Q: The target is a DUF7674 family protein from Belliella: MNMNNFKSMCLEIEKQLPEFSNEVNCRQKEKERLLILSHISLFAEFTERAILSGNMTTVKKSFELAERLYKEGDDMIKIGLEHIFLPHLHLHQNHRMYKEAKSMLPFCLLQSYYLLYEHNRIEK

The starting minibinder is: MSELEEMRKRQPAFTKRVIELLERLEDNPEKIEKRWKKYKKVKELRIELAEVANEIEKEGSPELRRKFAELDKRVLEAEEEFFED

Backbone model:
């Protein structure tokens, strides 16, 4: 019986109950959004741990990835990087490792950091 | 407290509201697109406000402080529109 396959079950339920299909789609999009936000938070935690351990090779790789995500991502990803990733790094701290990490931050993210959290212009 | 310090003090609350908004977005493409346009307006006004705040730090005047207050009102109105819905 093909109805025992997960995909076949989903198709049959949605076929028989069209309004259920709409509800599933809404909840699926909500789950995807929350997953994206959670991943950005975990990515920031990973990156901060690399900063604290002095693993600047990993920090550089993380920042290059964040730059690509910022340039290529949709507005939700961009805003998530601005409001979740950046503040979670705690780059306002005067400790040597944080200062070194800040010096490696790609310009697009550094500009957003200063504009959003320092309210200062970056000297060119 | 200076204008610049006031902006810094308000930033954590703004960031918290942005994150809460992202978590509760309605999945309607047209409404989402309009919300991102409002976000961009908020950012532009906040940049202008920060520029005035920095001018006040260098050499403040009653005129610059009035400009800050008027621009801050526009920022708060734009933020309310962004968070509304």
């Amino acid at each position: 019986m093909n109805m025992n396959n997960f995909k076949s079950m989903c198709l049959e339920i949605e076929k028989q109950l069209p309004e259920f299909s709409n509800e599933v789609n809404c909840r699926q999009k909500e789950k995807e959004r929350l997953l994206i936000l959670s991943h950005i938070s975990l990515f920031a935690e990973f990156t901060e741990r690399a900063i604290l351990s002095g693993n600047m090779t990993t920090v550089k790789k993380s920042f290059e990835l964040a730059e690509r995500l910022y340039k290529e991502g949709d507005d939700m990803i961009k805003i998530g990087l601005e409001h979740i990733f950046l503040p979670h790094l705690h780059l306002h701290q005067n400790h040597r490792m944080y200062k070194e990490a800040k010096s490696m931050l790609p310009f697009c993210l550094l500009q957003s950091y200063y504009l959003l959290y320092e309210h200062n212009r970056i000297e060119k | 407290m200076s204008e610049l310090e006031e902006m810094r003090k308000r930033q954590p609350a703004f960031t918290k509201r942005v994150i809460e908004l992202l978590e509760r977005l309605e999945d309607n493409p047209e409404k989402i697109e309009k919300r991102w346009k409002k976000y961009k307006k908020v950012k532009e006004l906040r940049i202008e406000l920060a520029e005035v705040a920095n001018e006040i730090e260098k050499e403040g005047s009653p005129e610059l402080r009035r400009k800050f207050a008027e621009l801050d009102k526009r920022v708060l109105e734009a933020e309310e529109e962004f968070f509304e819905d």

A: The structures and binding outcomes discussed here are all predicted, not measured.

Q: The first candidate changes the binder's valine 18 to alanine. In the first helix, Val18 rests against the target's His83. What happens?

A: Predicted binding is greatly reduced, and no reliable bound arrangement emerges. Alanine is probably too small to cover the histidine ring as valine does. The starting design remains the running best.

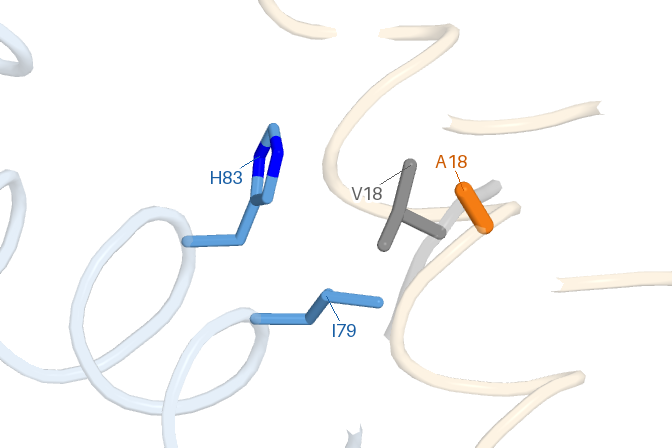
Valine 18 to alanine, overlaid on the earlier pose near target Ile79 and His83, with the old side chain gray, the new one orange and target residues blue. Here and below, any dashes link polar atoms that lie close in one sampled model; the text counts only contacts that most of the models share.

Q: What about isoleucine 19 to arginine with leucine 22 to phenylalanine? Ile19 contacts target Ile84, while Leu22 lies against target Leu37 and Ile79 and hydrogen-bonds through the backbone with target Arg33.

A: This candidate is expected to be a much weaker binder, and its placement is uncertain. Either a charge or a bulky ring could disturb this hydrophobic patch. Neither mutation is kept.

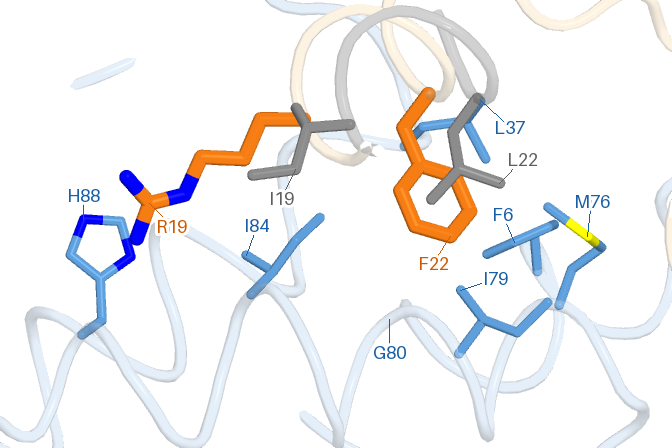
Isoleucine 19 to arginine and leucine 22 to phenylalanine, with target Leu37, Ile79 and Ile84.

Q: Next come leucine 4 to lysine and, in the second helix, isoleucine 47 to arginine. Leu4 touches the target's His119, and Ile47 its Leu115.

A: Predicted binding is improved. Lys4 hydrogen-bonds to the backbone of target His119, and Arg47 maintains the Leu115 contact. Both long side chains combine a greasy stem with a polar tip, which may suit the target's helix end and adjoining loop, though their contributions cannot be separated. This candidate becomes the running best.

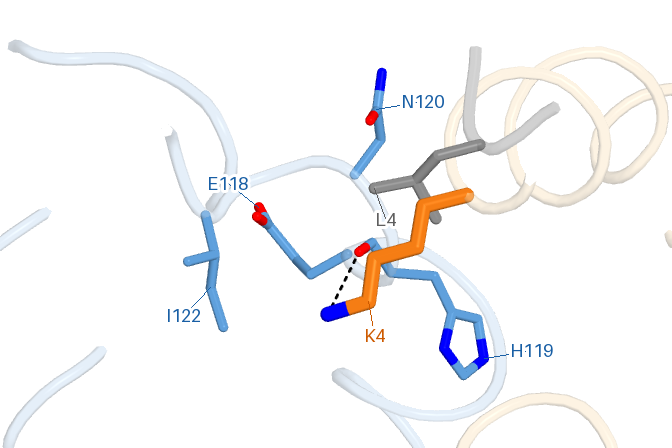
Leucine 4 to lysine, with target Glu118, His119 and Asn120.

Q: How about lysine 4 to arginine with glutamine 11 to glutamate? Lys4 has that backbone bond, and Gln11 sits against target Leu116 and Tyr117.

A: The pair greatly reduces predicted binding and is dropped. Arg4 leans on target His119 but hydrogen-bonds to Asn120 instead, while Glu11 keeps the same neighbors. The cost may come from losing the backbone bond, partly burying a negative charge, or both.

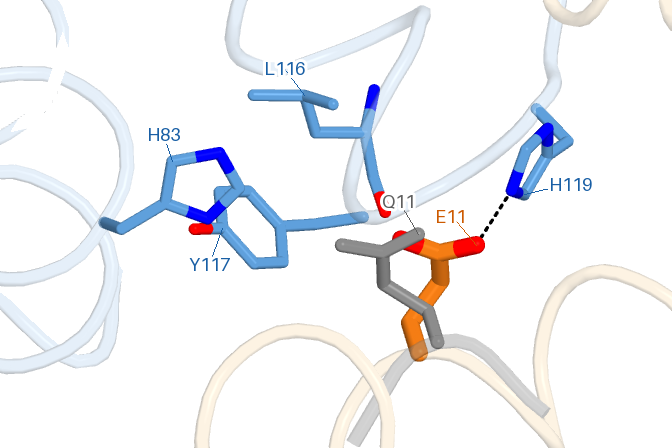
Glutamine 11 to glutamate, with target Leu116 and Tyr117.

Q: The binder's Phe14 lies against target His83. What does phenylalanine 14 to methionine do?

A: It is expected to make a far weaker binder. Met14 has no lasting contact with the target, suggesting that a flexible chain cannot replace a flat aromatic face beside this histidine. Phe14 stays.

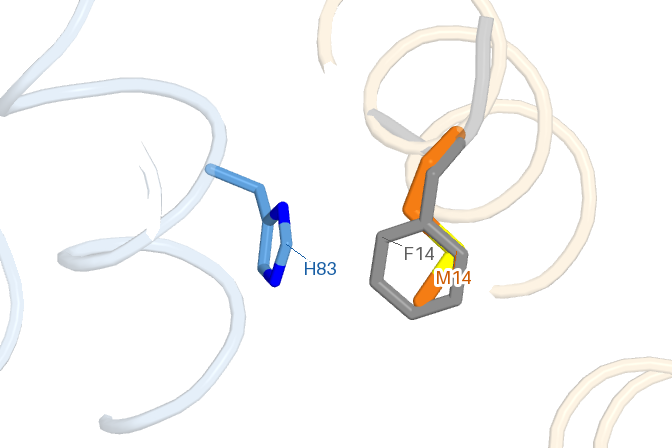
Phenylalanine 14 to methionine, with target His83.

Q: Consider lysine 4 to asparagine with arginine 8 to isoleucine. Lys4 bonds to the backbone of target His119, and Arg8 only grazes target Tyr117.

A: Predicted binding is sharply reduced. Ile8 settles against His119, but Asn4 scarcely reaches it. Asparagine may be too short to make lysine's bond, although the other mutation could also matter. Both are discarded.

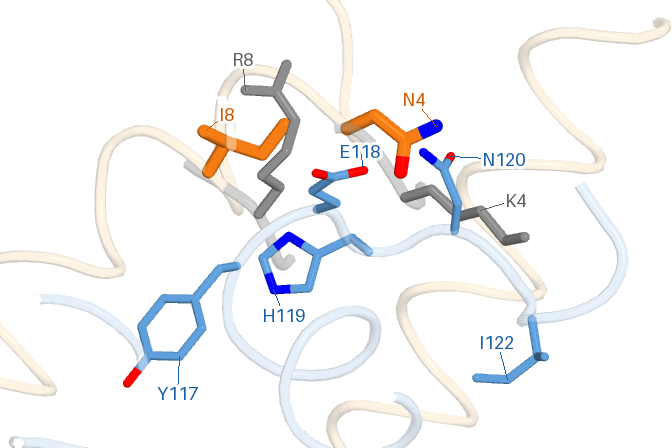
Lysine 4 to asparagine and arginine 8 to isoleucine, with target Tyr117 and His119.

Q: And threonine 15 to histidine? Thr15 both presses against target His83 and hydrogen-bonds to it.

A: A much weaker binder is expected, so threonine stays. The binder's His15 preserves both interactions, and its Gln11 gains a hydrogen bond to the backbone of target Leu116. The contacts do not explain the loss, though the larger ring may fit poorly.

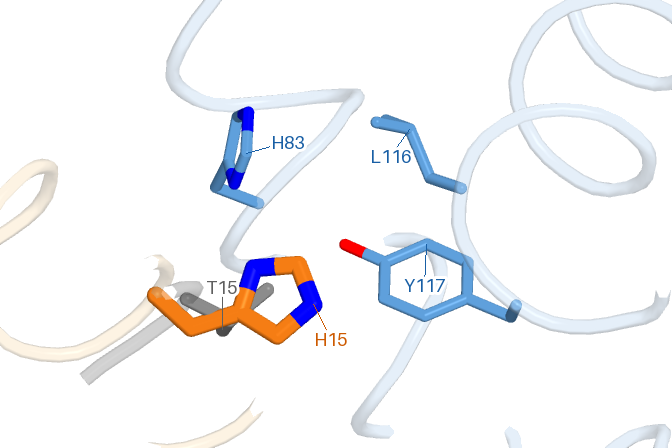
Threonine 15 to histidine, with target His83, Leu116 and Tyr117.

Q: Another candidate pairs leucine 25 to asparagine with arginine 46 to glutamine. Leu25 meets target Arg33 through packing and a backbone hydrogen bond; Arg46 brushes target Leu115 and Leu116.

A: Predicted binding is heavily reduced, and the pair is dropped. Asn25 leaves Arg33 and only skims target Met76, while Gln46 hardly contacts Leu115. Binder Glu26 gains contact with target Leu37, and binder Asn54 bonds to the target's His119 backbone, but binder Gln11 loses target Tyr117. Giving up the Arg33 contact is one plausible cause.

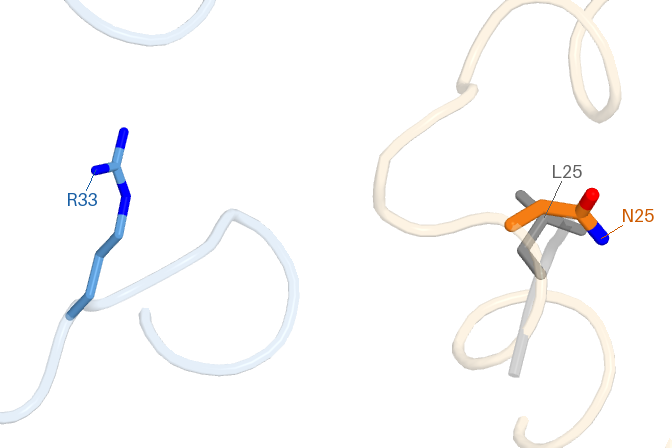
Leucine 25 to asparagine, with target Arg33.

Q: What about leucine 22 to phenylalanine alone, where leucine meets the target's Leu37, Ile79 and Arg33?

A: Predicted binding is again greatly reduced. Phe22 retains those partners and adds target Met76, and binder Trp36 gains a hydrogen bond to target Asp75. The added contacts do not account for the result, but the patch may fit leucine's shape better than a rigid ring. Leu22 is retained.

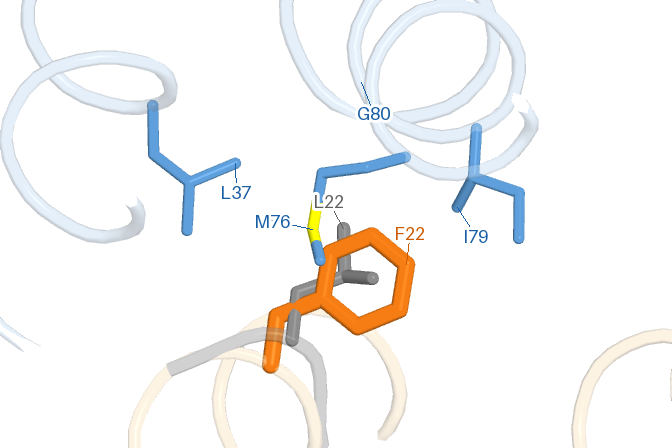
Leucine 22 to phenylalanine, with target Leu37, Met76 and Ile79.

Q: Leu25 ends the binder's first helix, against target Arg33. How does leucine 25 to valine fare?

A: It is expected to be a weaker binder and is not kept. Val25 contacts target Lys29 and Glu30 instead. Binder Arg24 takes up a backbone bond with Arg33, and binder Lys43 and Arg47 reach target Ser112 and Arg121, respectively. Like asparagine, valine may be too short to lie along Arg33.

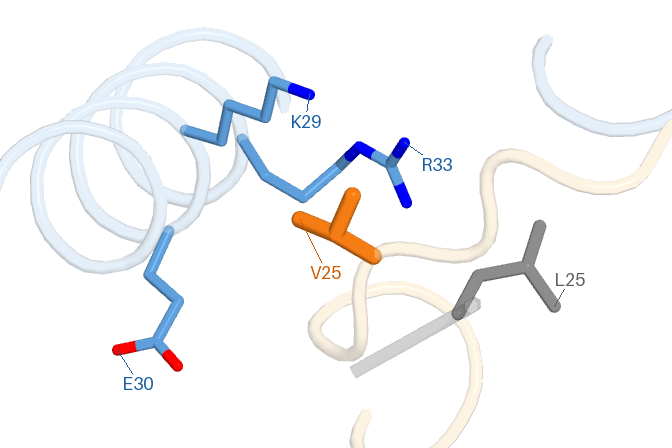
Leucine 25 to valine, with the old binder overlaid on the new pose near target Lys29, Glu30 and Arg33.

Q: Now take glutamate 57 to aspartate, in the second helix. Glu57 has no persistent target contact.

A: Predicted binding is essentially unchanged. Asp57 also stays clear, although binder Arg47 picks up target Arg121. Shortening a side chain that keeps its charge and has no partner probably matters little. The running best stands.

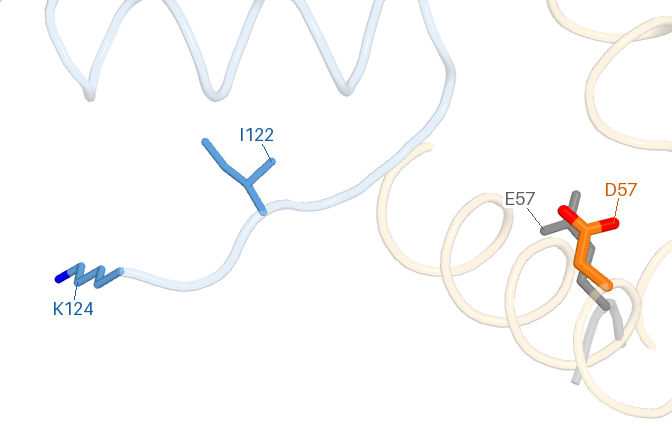
Glutamate 57 to aspartate, with target Ile122 and Lys124.

Q: What follows from alanine 50 to valine? On the same helix, Ala50 only just reaches target His119.

A: This candidate is expected to be a stronger binder. Val50 sits against His119, so its extra methyl groups probably fill space that alanine leaves open. It joins Lys4 and Arg47 in the new running best.

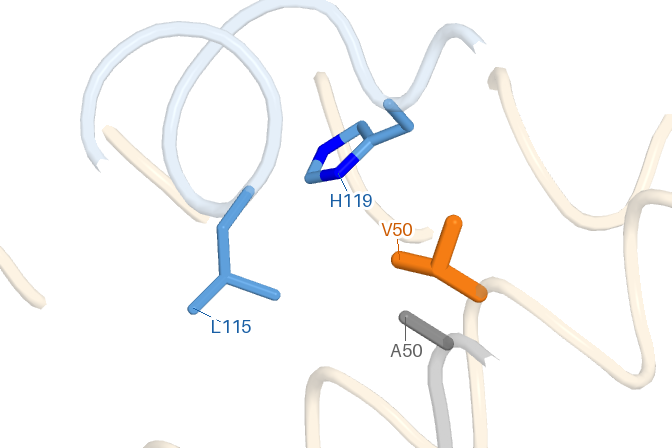
Alanine 50 to valine, with target Leu115 and His119.

Q: And asparagine 54 to glutamine? Asn54 lightly contacts the target's His119 and Arg121.

A: That leaves predicted binding about unchanged. Gln54 touches and hydrogen-bonds to target Asn120, binder Val50 also reaches Asn120, and binder Arg8 gains a backbone hydrogen bond with target His119. These polar bonds may do little more than replace bonds to water. The mutation is not carried forward.

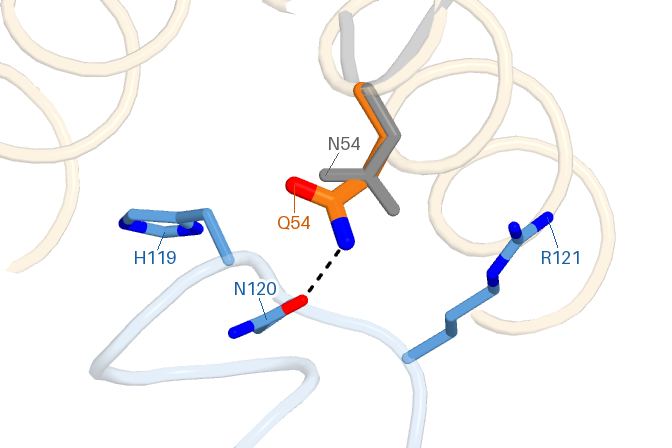
Asparagine 54 to glutamine, with the old binder overlaid on the new pose near target His119, Asn120 and Arg121.

Q: Leu49, in the second helix, makes no regular contact with the target. What does leucine 49 to arginine do?

A: Predicted binding is practically unchanged. Arg49 does not engage the target either, which probably explains why the charge is tolerated. The running best keeps leucine.

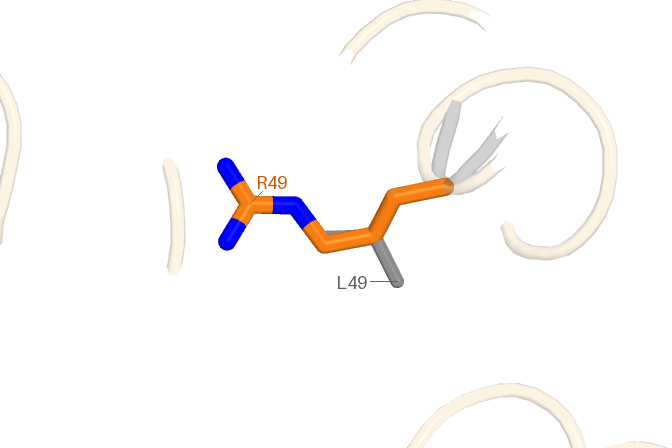
Leucine 49 to arginine, with no target residue near enough to show.

Q: What about proline 12 to lysine in the first helix, with arginine 35 to alanine in the second? Neither original residue consistently touches the target.

A: The result is expected to be a far weaker binder. The new residues also stay off the target, yet the binder shifts. Its Lys4 loses target His119, while its Leu22 gains target Met76 and its Asp27 forms a salt bridge with target Arg33. One or both mutations may alter how the helices are shaped or held together. Neither is adopted.

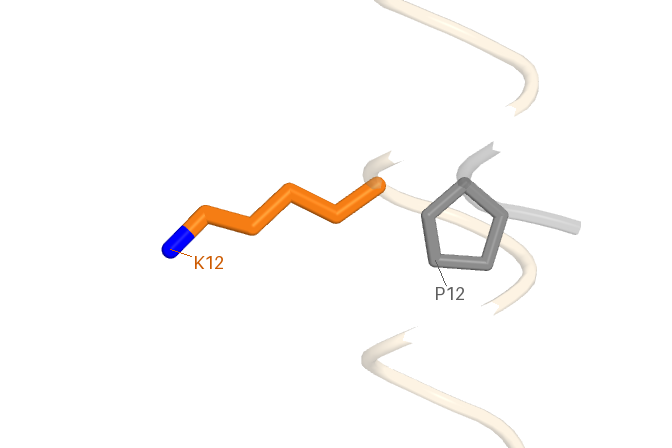
Proline 12 to lysine, with no target residue in drawing range.

Q: How does threonine 15 to isoleucine fare, given that Thr15 packs and hydrogen-bonds with target His83?

A: Predicted binding is greatly reduced, with no dependable model of the complex. Isoleucine lacks the hydroxyl, but histidine keeps a bond here and also fares poorly, so the site probably needs small size as well as polarity. Thr15 remains.

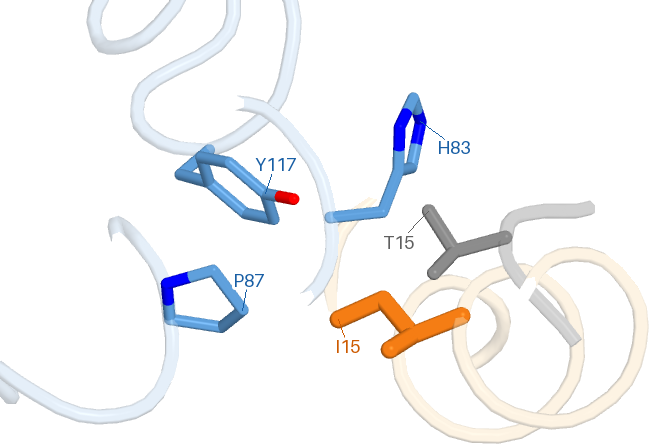
Threonine 15 to isoleucine, with target His83, Pro87 and Tyr117.

Q: Suppose threonine 15 to isoleucine comes with arginine 46 to isoleucine. Thr15 bonds to target His83, and Arg46 grazes target Leu115 and Leu116.

A: A much weaker binder is expected, again without a trustworthy placement. Ile15 alone is enough for such a loss, so little can be inferred about Ile46. The pair is set aside.

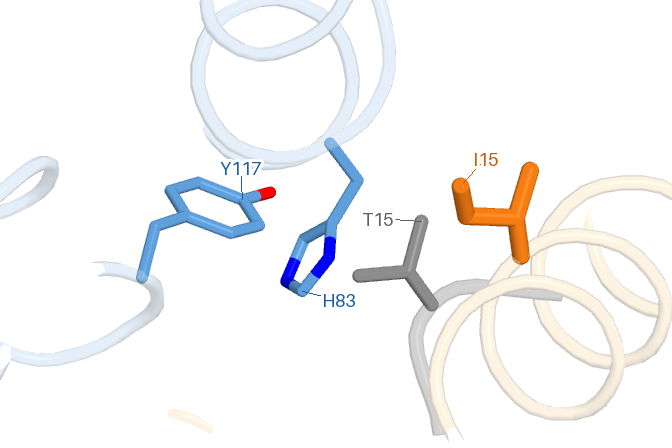
Threonine 15 to isoleucine, overlaid on the earlier pose near target His83 and Tyr117.

Q: Which design is best overall?

A: The one carrying leucine 4 to lysine, isoleucine 47 to arginine and alanine 50 to valine. Its interface is modelled with confidence, and it is expected to be a much stronger binder than the starting design. Its sequence is: MSEKEEMRKRQPAFTKRVIELLERLEDNPEKIEKRWKKYKKVKELRRELVEVANEIEKEGSPELRRKFAELDKRVLEAEEEFFED

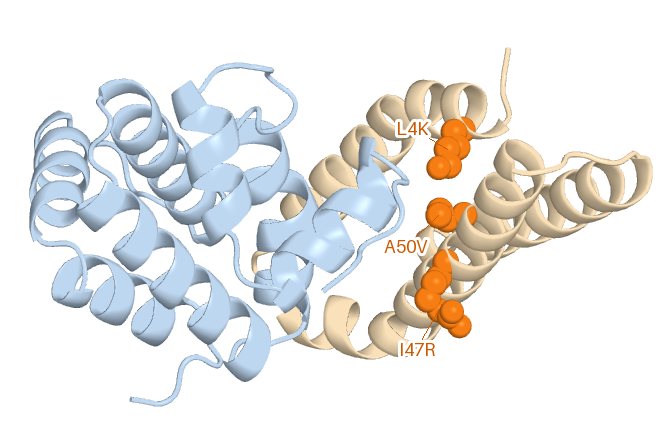
The final complex, with the target pale blue, the binder pale orange and side chains that differ from the start as orange spheres.

Q: What does this target want from a binder?

A: The predictions favor a close fit around target His83, with an aromatic ring at binder position 14, a small hydrogen-bonding threonine at 15 and valine at 18. Along the neighboring hydrophobic surface, they favor leucine at 22 against target Leu37 and Ile79, with Ile19 against target Ile84. Leucine is also preferred at 25.

The binder's second helix contributes Trp36 against target Asp75 and Ile79, Tyr39 hydrogen-bonding to target Glu82 and His83, and Lys43 in a salt bridge with Glu82, though none of these is varied.

Around target His119, the predictions favor valine over alanine at binder position 50, and a backbone-bonding lysine at 4, introduced together with Arg47. Nearby, binder Gln11 covers target Leu116 and Tyr117.

They disfavor trimming the side chains at 14, 18 or 25 and enlarging those at 15 or 22. Extra contacts alone do not ensure better predicted binding, and while positions 49, 54 and 57 tolerate the mutations tried, residues away from the interface are not automatically safe to change.